# Tuning a minibinder against an oomycete SCP domain

The target was an SCP domain-containing protein from the Peronosporaceae, a family of oomycetes.

Target sequence: MAQANQNAAALLARVNKERAAHGLKPVCSNKKLQAAAERHVKDQSKTDYISDTGTDDSNPETRVTDAGYKWQSVSEAIDAGNANADAVVDWWMRNEARETILGKYTMAGSAYAYNPNTYSKHTWVQVFATGSSEACDA

Starting binder, 68 residues: MKEENVIFFLYESKGKKYAYAKRINSGEPLVSAEVSKKGYKKFLKKLRKNKGGKKQKELAKELLELAQ

This is the structural model for those sequences.
């Protein structure tokens, strides 16, 4: 739990560093978005299933809705294999997830899981959203 | 295919569906391709059967063959 929390925090910090380098406001953390991210990272980590479509046919929007977040926009970035947050964000900035990282969002949820019984071992989820009735964590 | 330690993913952004293969500890893509809805569904079914990632290399090889 402590390592997963440290990695999730490092992921958010590196995303916000990247956003700042591109003139964007940071995204703040939100408990509901974190719950959505944690759900999906665990789903991916269980069997090394790496897709933004969940094994239960959920998608980023339905997971955020299920977590109780009233969203106006949602997107998600996913990764597996990379052992640290810097490598994760470097990868995202070089593929179609770049639009997600630099997107117009106000809040995020960050999650990491480790499963030694899988090929990738390390899995990551960053959920982004905007919701005018939602708030940053205190 | 001689690519060891590759990870296969499915990803959707702005209504477009993508499949990727990358080396496990790399910030660079090995292969990426936009895929049809039908192709995405086929890959998704195979990915759901991927117990602990044992089929990652097979999925990446299949993607490379489609890109050729």
């Amino acid at each position: 739990m402590a390592q997963a929390n440290q990695n999730a925090a490092a992921l958010l910090a590196r995303v916000n560093k990247e956003r700042a380098a591109h003139g964007l406001k940071p995204v703040c953390s939100n408990k509901k978005l974190q719950a959505a991210a944690e759900r999906h990272v665990k789903d991916q980590s269980k069997t090394d299933y790496i897709s933004d479509t969940g094994t239960d046919d959920s998608n980023p929007e339905t997971r955020v809705t299920d977590a109780g977040y009233k969203w106006q926009s949602v997107s998600e970035a996913i990764d597996a294999g990379n052992a640290n947050a810097d490598a994760v964000v470097d990868w995202w900035m070089r593929n179609e997830a770049r639009e997600t990282i630099l997107g117009k969002y106000t809040m995020a949820g960050s999650a990491y899981a480790y499963n030694p019984n899988t090929y990738s071992k390390h899995t990551w989820v960053q959920v982004f959203a905007t919701g005018s009735s939602e708030a940053c964590d205190a | 295919m001689k690519e060891e330690n590759v990870i296969f993913f499915l990803y959707e952004s702005k209504g477009k569906k993508y499949a990727y293969a990358k080396r496990i500890n790399s910030g660079e893509p090995l292969v990426s391709a936009e895929v049809s809805k039908k192709g995405y569904k086929k890959f998704l079914k195979k990915l759901r059967k991927n117990k602990g990632g044992k089929k990652q290399k097979e999925l990446a090889k299949e993607l490379l063959e489609l890109a050729q």

The site on the target spanned a loop from D48 to D57, a strand around I78, a helical face running from W91 to T100, and a loop bearing Y119. The binder met it with two strands, two helices and neighboring loops. All structures here were predicted, and every effect on binding was a computational judgment of the modelled interface, not a measurement.

Each design was compared with the parent sequence, meaning the best one up to that point. Mutations always refer to the binder, and target residues are marked as such.

## 1. I24L + P29L + L47Q + G53K

This set was predicted to leave binding about the same, so the parent sequence stayed. In the binder's loop, L24 still lay against target G81, Y119 and S120 but lost a backbone hydrogen bond to target N82, while L29 took over the contact with target W91. On the helices, Q47 added a hydrogen bond to the target I50 backbone and K53 reached target Y119. Small gains and losses may have cancelled.

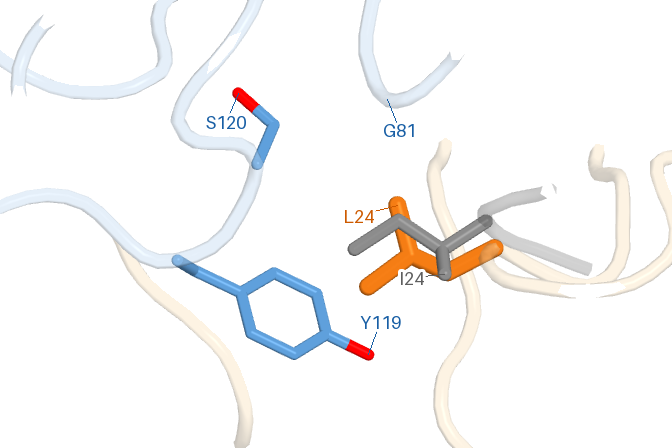
I24L beside target G81, Y119 and S120, with the old side chain gray, the new one orange and target residues blue. These views use one predicted model apiece and draw its polar contacts as dashes; the text follows the consensus of the predictions, so the two can differ.

## 2. N5V + I24S + R48Y + N50H

The calculation strongly disfavored this design and could not place it reliably on the target. In the parent sequence, I24 had covered target G81 and Y119, and R48 had formed a salt bridge with target D57. Serine offers little nonpolar surface and tyrosine no positive charge, so either loss could have mattered.

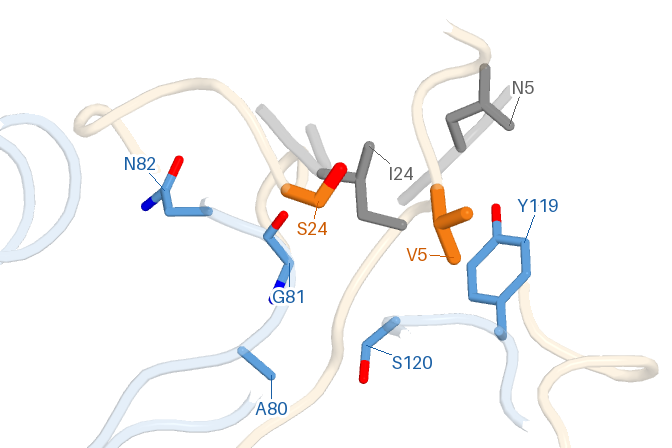
I24S and N5V, laid onto the parent's pose, with target A80, G81, N82, Y119 and S120.

## 3. L10V + E28K + G53P + K57E

These mutations were expected to reduce affinity sharply. L10, in the first strand, had paired backbone to backbone with target I50, whereas V10 only grazed it. Reversing the charge at loop position 28 removed a salt bridge with target R94. Proline may also have distorted the second helix, and neither P53 nor E57 kept a consistent contact.

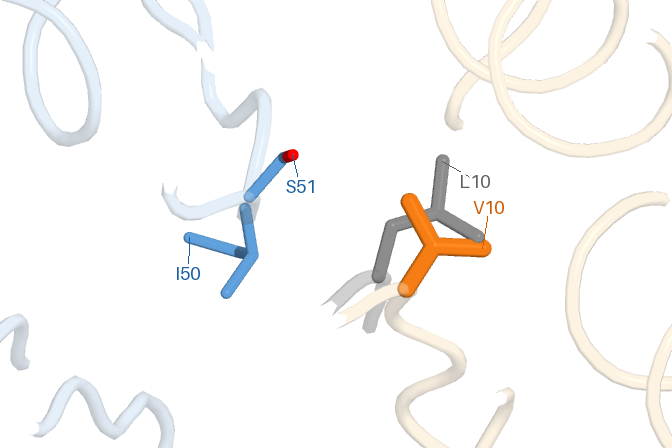
L10V with target I50 and S51.

## 4. N5E + N25Y + G52Y

The modelled interaction got weaker. Binder G52, in the loop before the second helix, had made backbone hydrogen bonds with target T47 and Y119. Tyrosine rested against target N117 and T118 instead, perhaps because its ring prevented so close an approach. E5 also lost the backbone bond to target Y119, and Y25 remained peripheral.

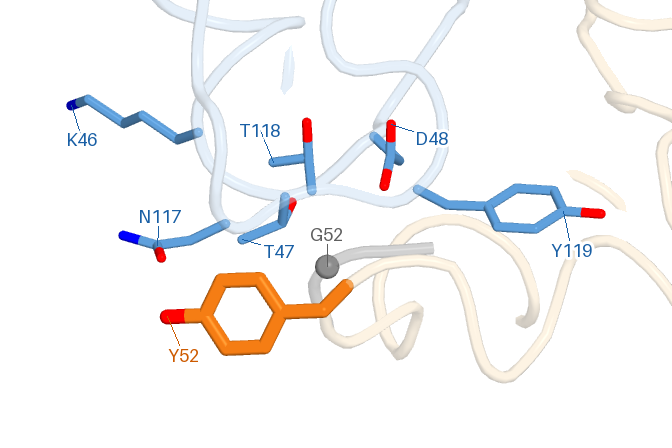
G52Y among target K46, T47, D48, N117, T118 and Y119.

## 5. F9Q + Y11K + G53K

This combination was predicted to impair binding. The first strand's F9 had touched target I50, I78, D79 and W91, but Q9 kept only I50. K11 formed a salt bridge with target D52 while giving up the tyrosine's contacts with target I78, E96, A97 and T100. Neither that charge pair nor K53's contact with target Y119 appeared to compensate.

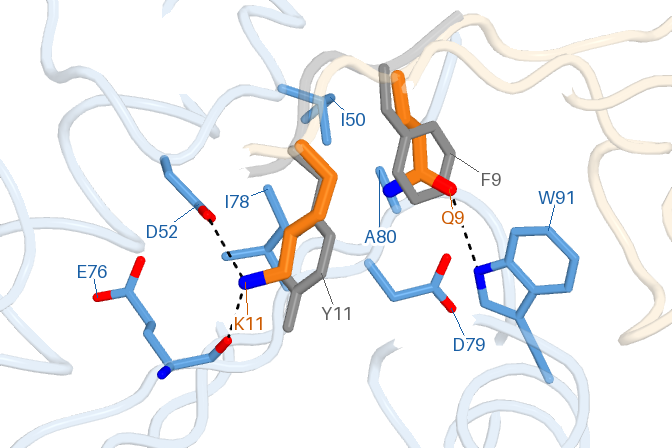
Y11K and F9Q with target I50, D52, E76, I78, D79 and W91.

## 6. E4D + F9Q + L47I + R48M

The calculation disfavored these changes. Q9 again touched only target I50. On the first helix, I47 and M48 both lost contact with target Y49, and methionine could not reproduce arginine's bonds to target G54 and D57. Binder I24 also slipped from target G81 and N82, so several parts of the interface loosened together.

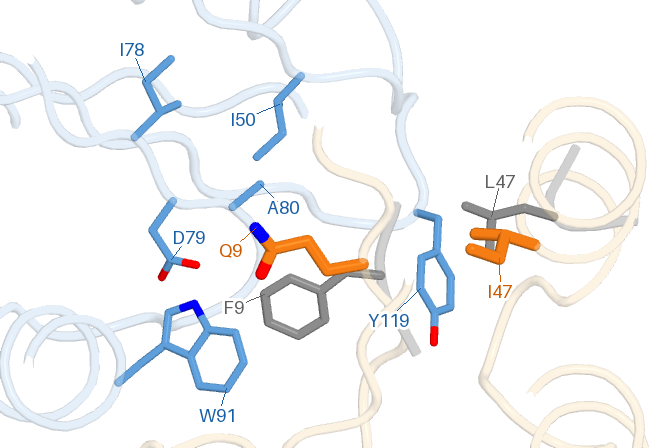
F9Q and L47I, with the old binder laid onto the new pose, near target I50, I78, W91 and Y119.

## 7. E4K + V6N + S13T + L44R

This design was expected to hurt binding. On the first helix, R44 kept leucine's contacts and added bonds to target Y49, G54 and D57. However, binder R48 lost its own bond to target G54, suggesting that the arginines competed. N6 lost the backbone hydrogen bond to target Y119, and binder I24 drew away from target G81 and N82.

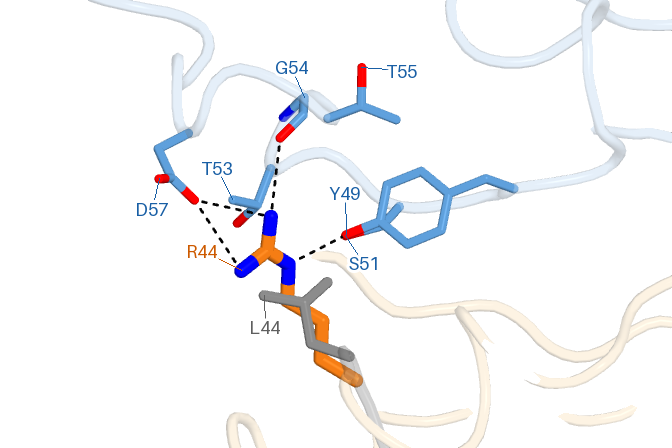
L44R with target Y49, T53, G54 and D57.

## 8. I24L + G27V + G53K + Q56H

These mutations were predicted to improve binding, and all four entered the parent sequence. Loop residue G27 had hardly reached the target, whereas valine settled against target A87, D90 and W91, plausibly covering exposed helical surface. L24 and H56 preserved their predecessors' contacts, and K53 leaned on target Y119. I24L and G53K had also appeared in the neutral first design, which hinted at G27V or Q56H without isolating either.

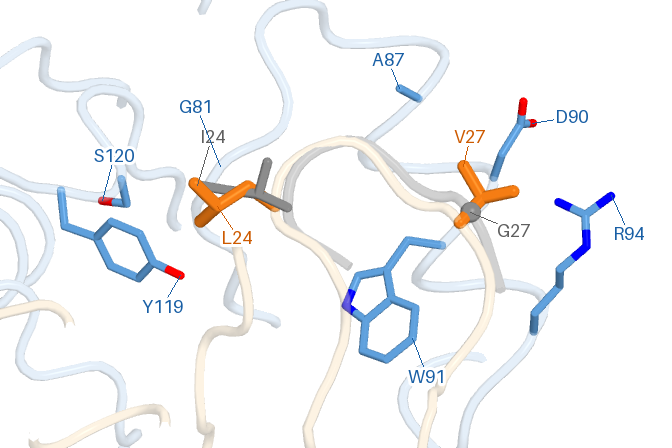
I24L and G27V with target G81, A87, D90, W91, Y119 and S120.

## 9. F9L + Y18F + L47I

Predicted affinity fell relative to the new parent sequence. L9 touched target I50 and W91 but no longer reached the target strand at I78, D79 and A80. F18 still met target E96, and I47 still met target Y49, although binder Y20 lost its packing against target E96. These conservative swaps offered no clear single cause.

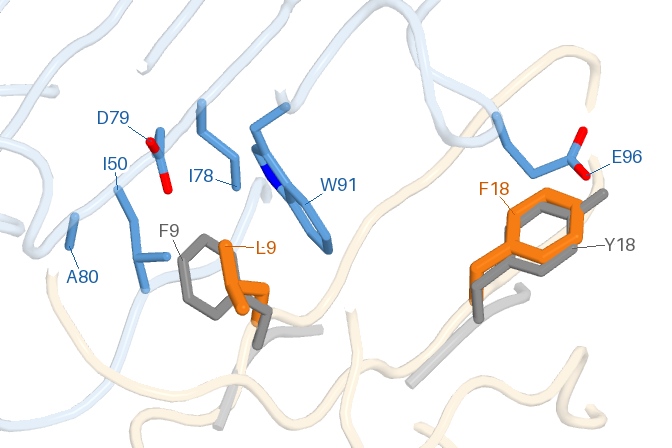
F9L and Y18F with target I50, I78, D79, A80, W91 and E96.

## 10. I7K + V27Y + R48F + K53E

Binding was predicted to suffer severely, and no dependable binding geometry emerged. The mutations put a charge where I7 had touched target I50, a large ring where V27 had fitted against the target helix, and an acid where K53 had met target Y119. F48 also removed the charge that paired with target D57. Any of these could have contributed.

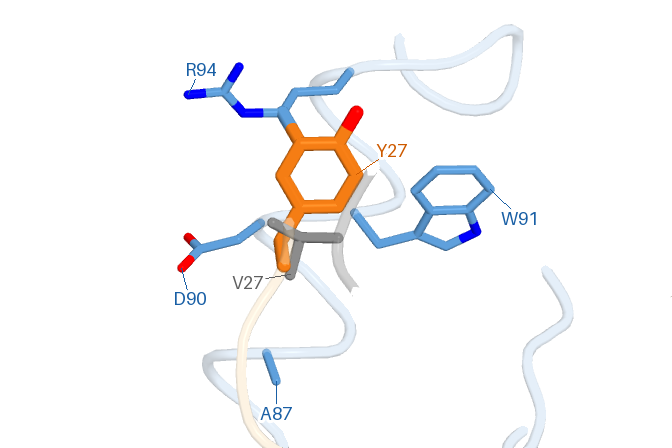
V27Y with target A87, D90, W91 and R94.

## 11. Y11L + E12V + Y40Q

The calculation found little difference, and the parent sequence was retained. L11 stayed against target D52 and I78 without the tyrosine's hydrogen bonds, and Q40, on the first helix, lost those to target S51 and T53. V12 kept the bond to target D52, which needed only its backbone. New bonds from binder L10 and S13 to that target loop may have offset the losses.

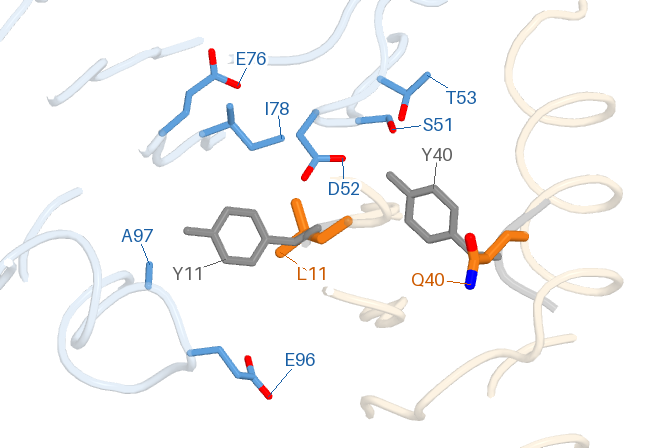
Y11L and Y40Q with target S51, D52, T53, E76, I78 and A97.

## 12. E12R + S13E + L47A

This trio was expected to reduce affinity. R12 gained salt bridges with target D52 and E61, but its strand neighbor E13, while bonding to target T100, sat close to the like-charged target E99. A47 still touched target Y49 with a smaller side chain. Repulsion or thinner packing may have outweighed the new charge pairs.

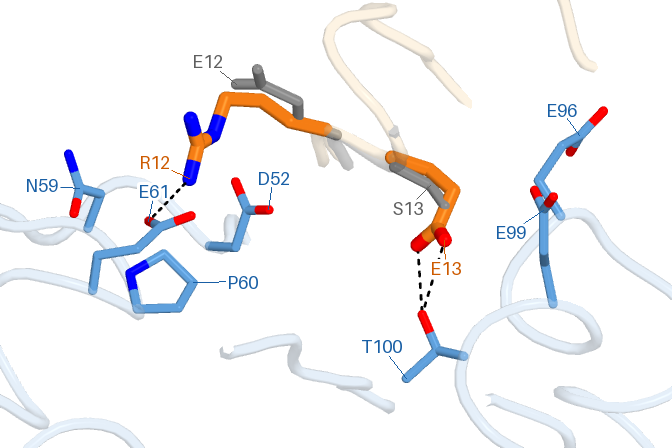
S13E and E12R with target D52, E61, E96, E99 and T100.

## 13. N5A + K14R + Y20L + L44A

The modelled interaction became much weaker. On the second strand, Y20 had lain against target W91, N95 and E96 and hydrogen bonded to E96. Leucine, lacking both ring and hydroxyl, kept only W91. A44 largely withdrew from target Y49 and T53, and A5 lost its backbone bond to target Y119. R14's salt bridge with target E99 was apparently too little in return.

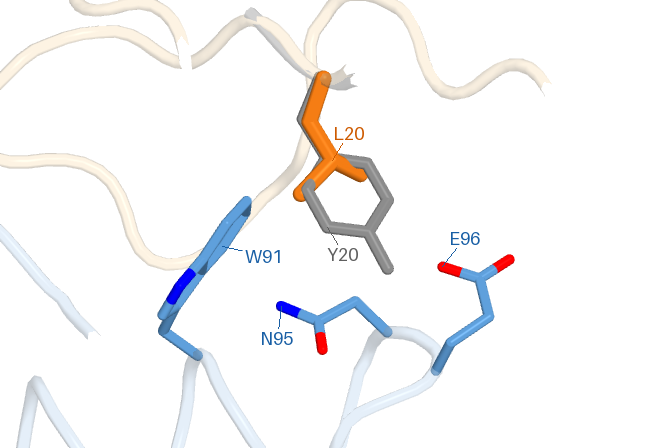
Y20L with target W91, N95 and E96.

## 14. I7V + F9W + K53R

These substitutions were predicted to impair binding. V7 no longer reached target I50, W9 exchanged target I78 for W91, and R53 stayed on target Y119. Binder Y20, L24 and H56 each lost a hydrogen bond to the target backbone, suggesting that the bulkier ring or the shortened V7 had shifted the binder.

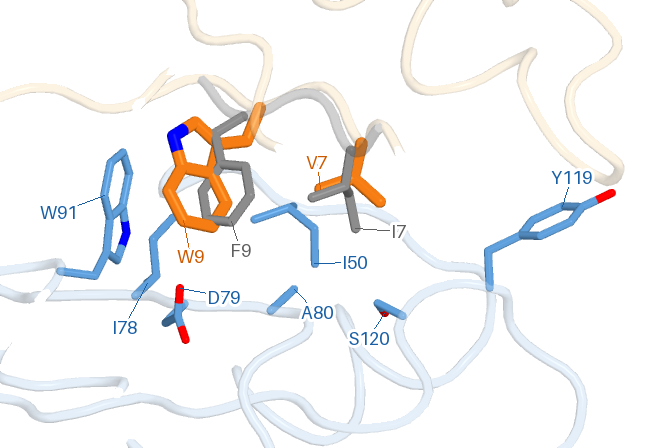
F9W and I7V with target I50, I78, D79, A80, W91 and S120.

## 15. F9Q + Y11Q + S26G

The calculation strongly favored this design, which became the parent sequence. Q9 touched only target I50, and Q11 traded all the tyrosine's contacts for a hydrogen bond to target N95. G26 kept the loop's backbone bond to target N82, and binder S13 came to rest on target E96.

The contacts did not explain so large a gain. F9Q had appeared in two disfavored designs, so its effect may have depended on its partners. Smaller side chains and a more flexible loop might have eased the fit.

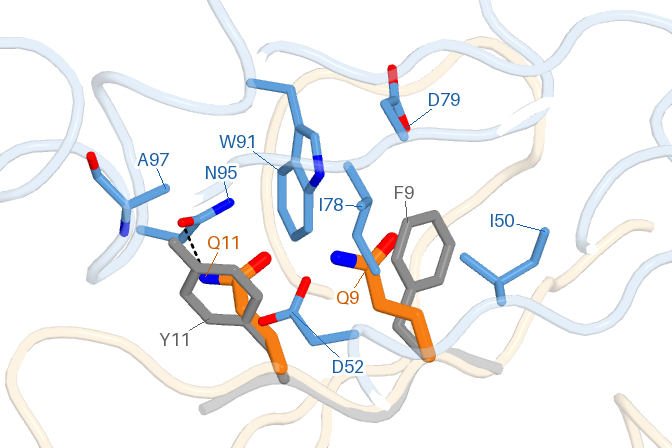
Y11Q and F9Q with target I50, D52, I78, W91, N95 and A97.

## 16. E4D + E12I + L47H

Expected affinity was essentially unchanged, and these mutations were not carried forward. I12 preserved the backbone bond to target D52, as valine had. H47 stayed on target Y49 and bonded to the target I50 backbone, as glutamine had. D4 remained marginal, while binder L24 lost its bond to target N82.

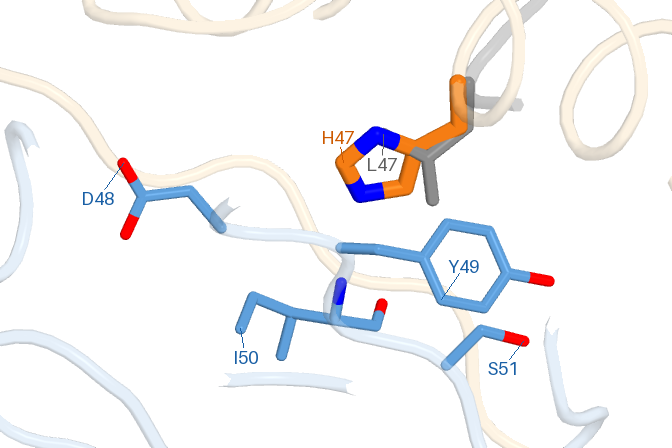
L47H with target D48, Y49, I50 and S51.

## 17. N5Q + E12D + E28D

Despite their chemical similarity, these replacements were expected to hurt binding greatly. D12 lost the backbone bond to target D52 and placed a negative charge near it. D28 lost the salt bridge with target R94, probably because aspartate has less reach. Q5 stayed peripheral, but binder V6, Q11 and Y20 also lost hydrogen bonds to the target.

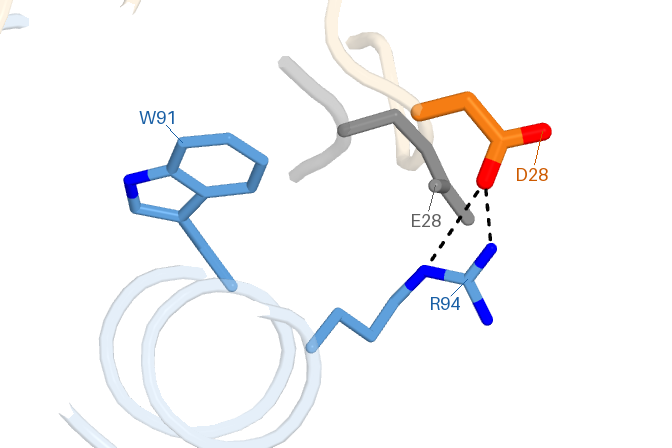
E28D with target W91 and R94.

## The final binder and what the predictions favor

Design 15 was the best overall, with a confidently modelled interface and much stronger predicted binding than the start. It carried F9Q + Y11Q + I24L + S26G + G27V + G53K + Q56H.

Final sequence: MKEENVIFQLQESKGKKYAYAKRLNGVEPLVSAEVSKKGYKKFLKKLRKNKGKKKHKELAKELLELAQ

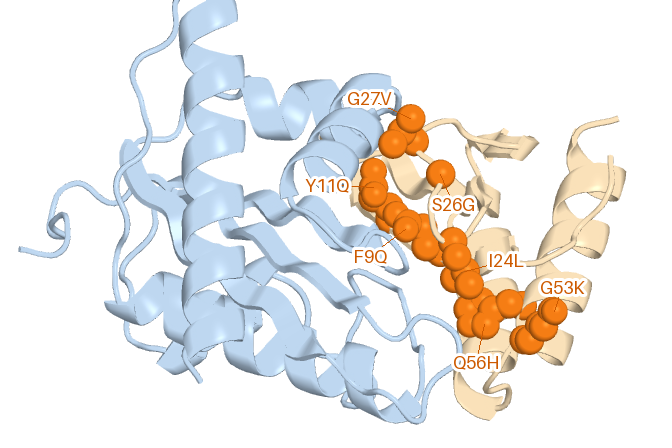
The final complex, with the target pale blue, the binder pale orange and side chains that differ from the start as orange spheres.

Because mutations came in groups, these preferences remain inferences. The predictions favored a first strand whose backbone bonded to target I50, D52 and Y119, with V6, I7 and L10 retained. Glutamines at binder positions 9 and 11 were favored together, alongside G26. Position 12 tolerated glutamate, valine or isoleucine.

Against the target helix, the favored binder offered Y20 for packing and hydrogen bonding, a compact nonpolar V27, and E28 long enough to reach target R94. Binder K22 paired with target D79, and leucine or isoleucine at 24 covered target G81 and Y119. Around target Y49, the predictions favored binder L44 and R48, the latter pairing with target D57, while position 47 accepted leucine, glutamine or histidine.

The calculations argued against bulk at binder positions 27 and 52, aspartate at 12, an acid at 13, proline or glutamate at 53, and replacing Y20, E28 or R48. Added salt bridges were not enough to raise predicted affinity in designs that disturbed the surrounding fit.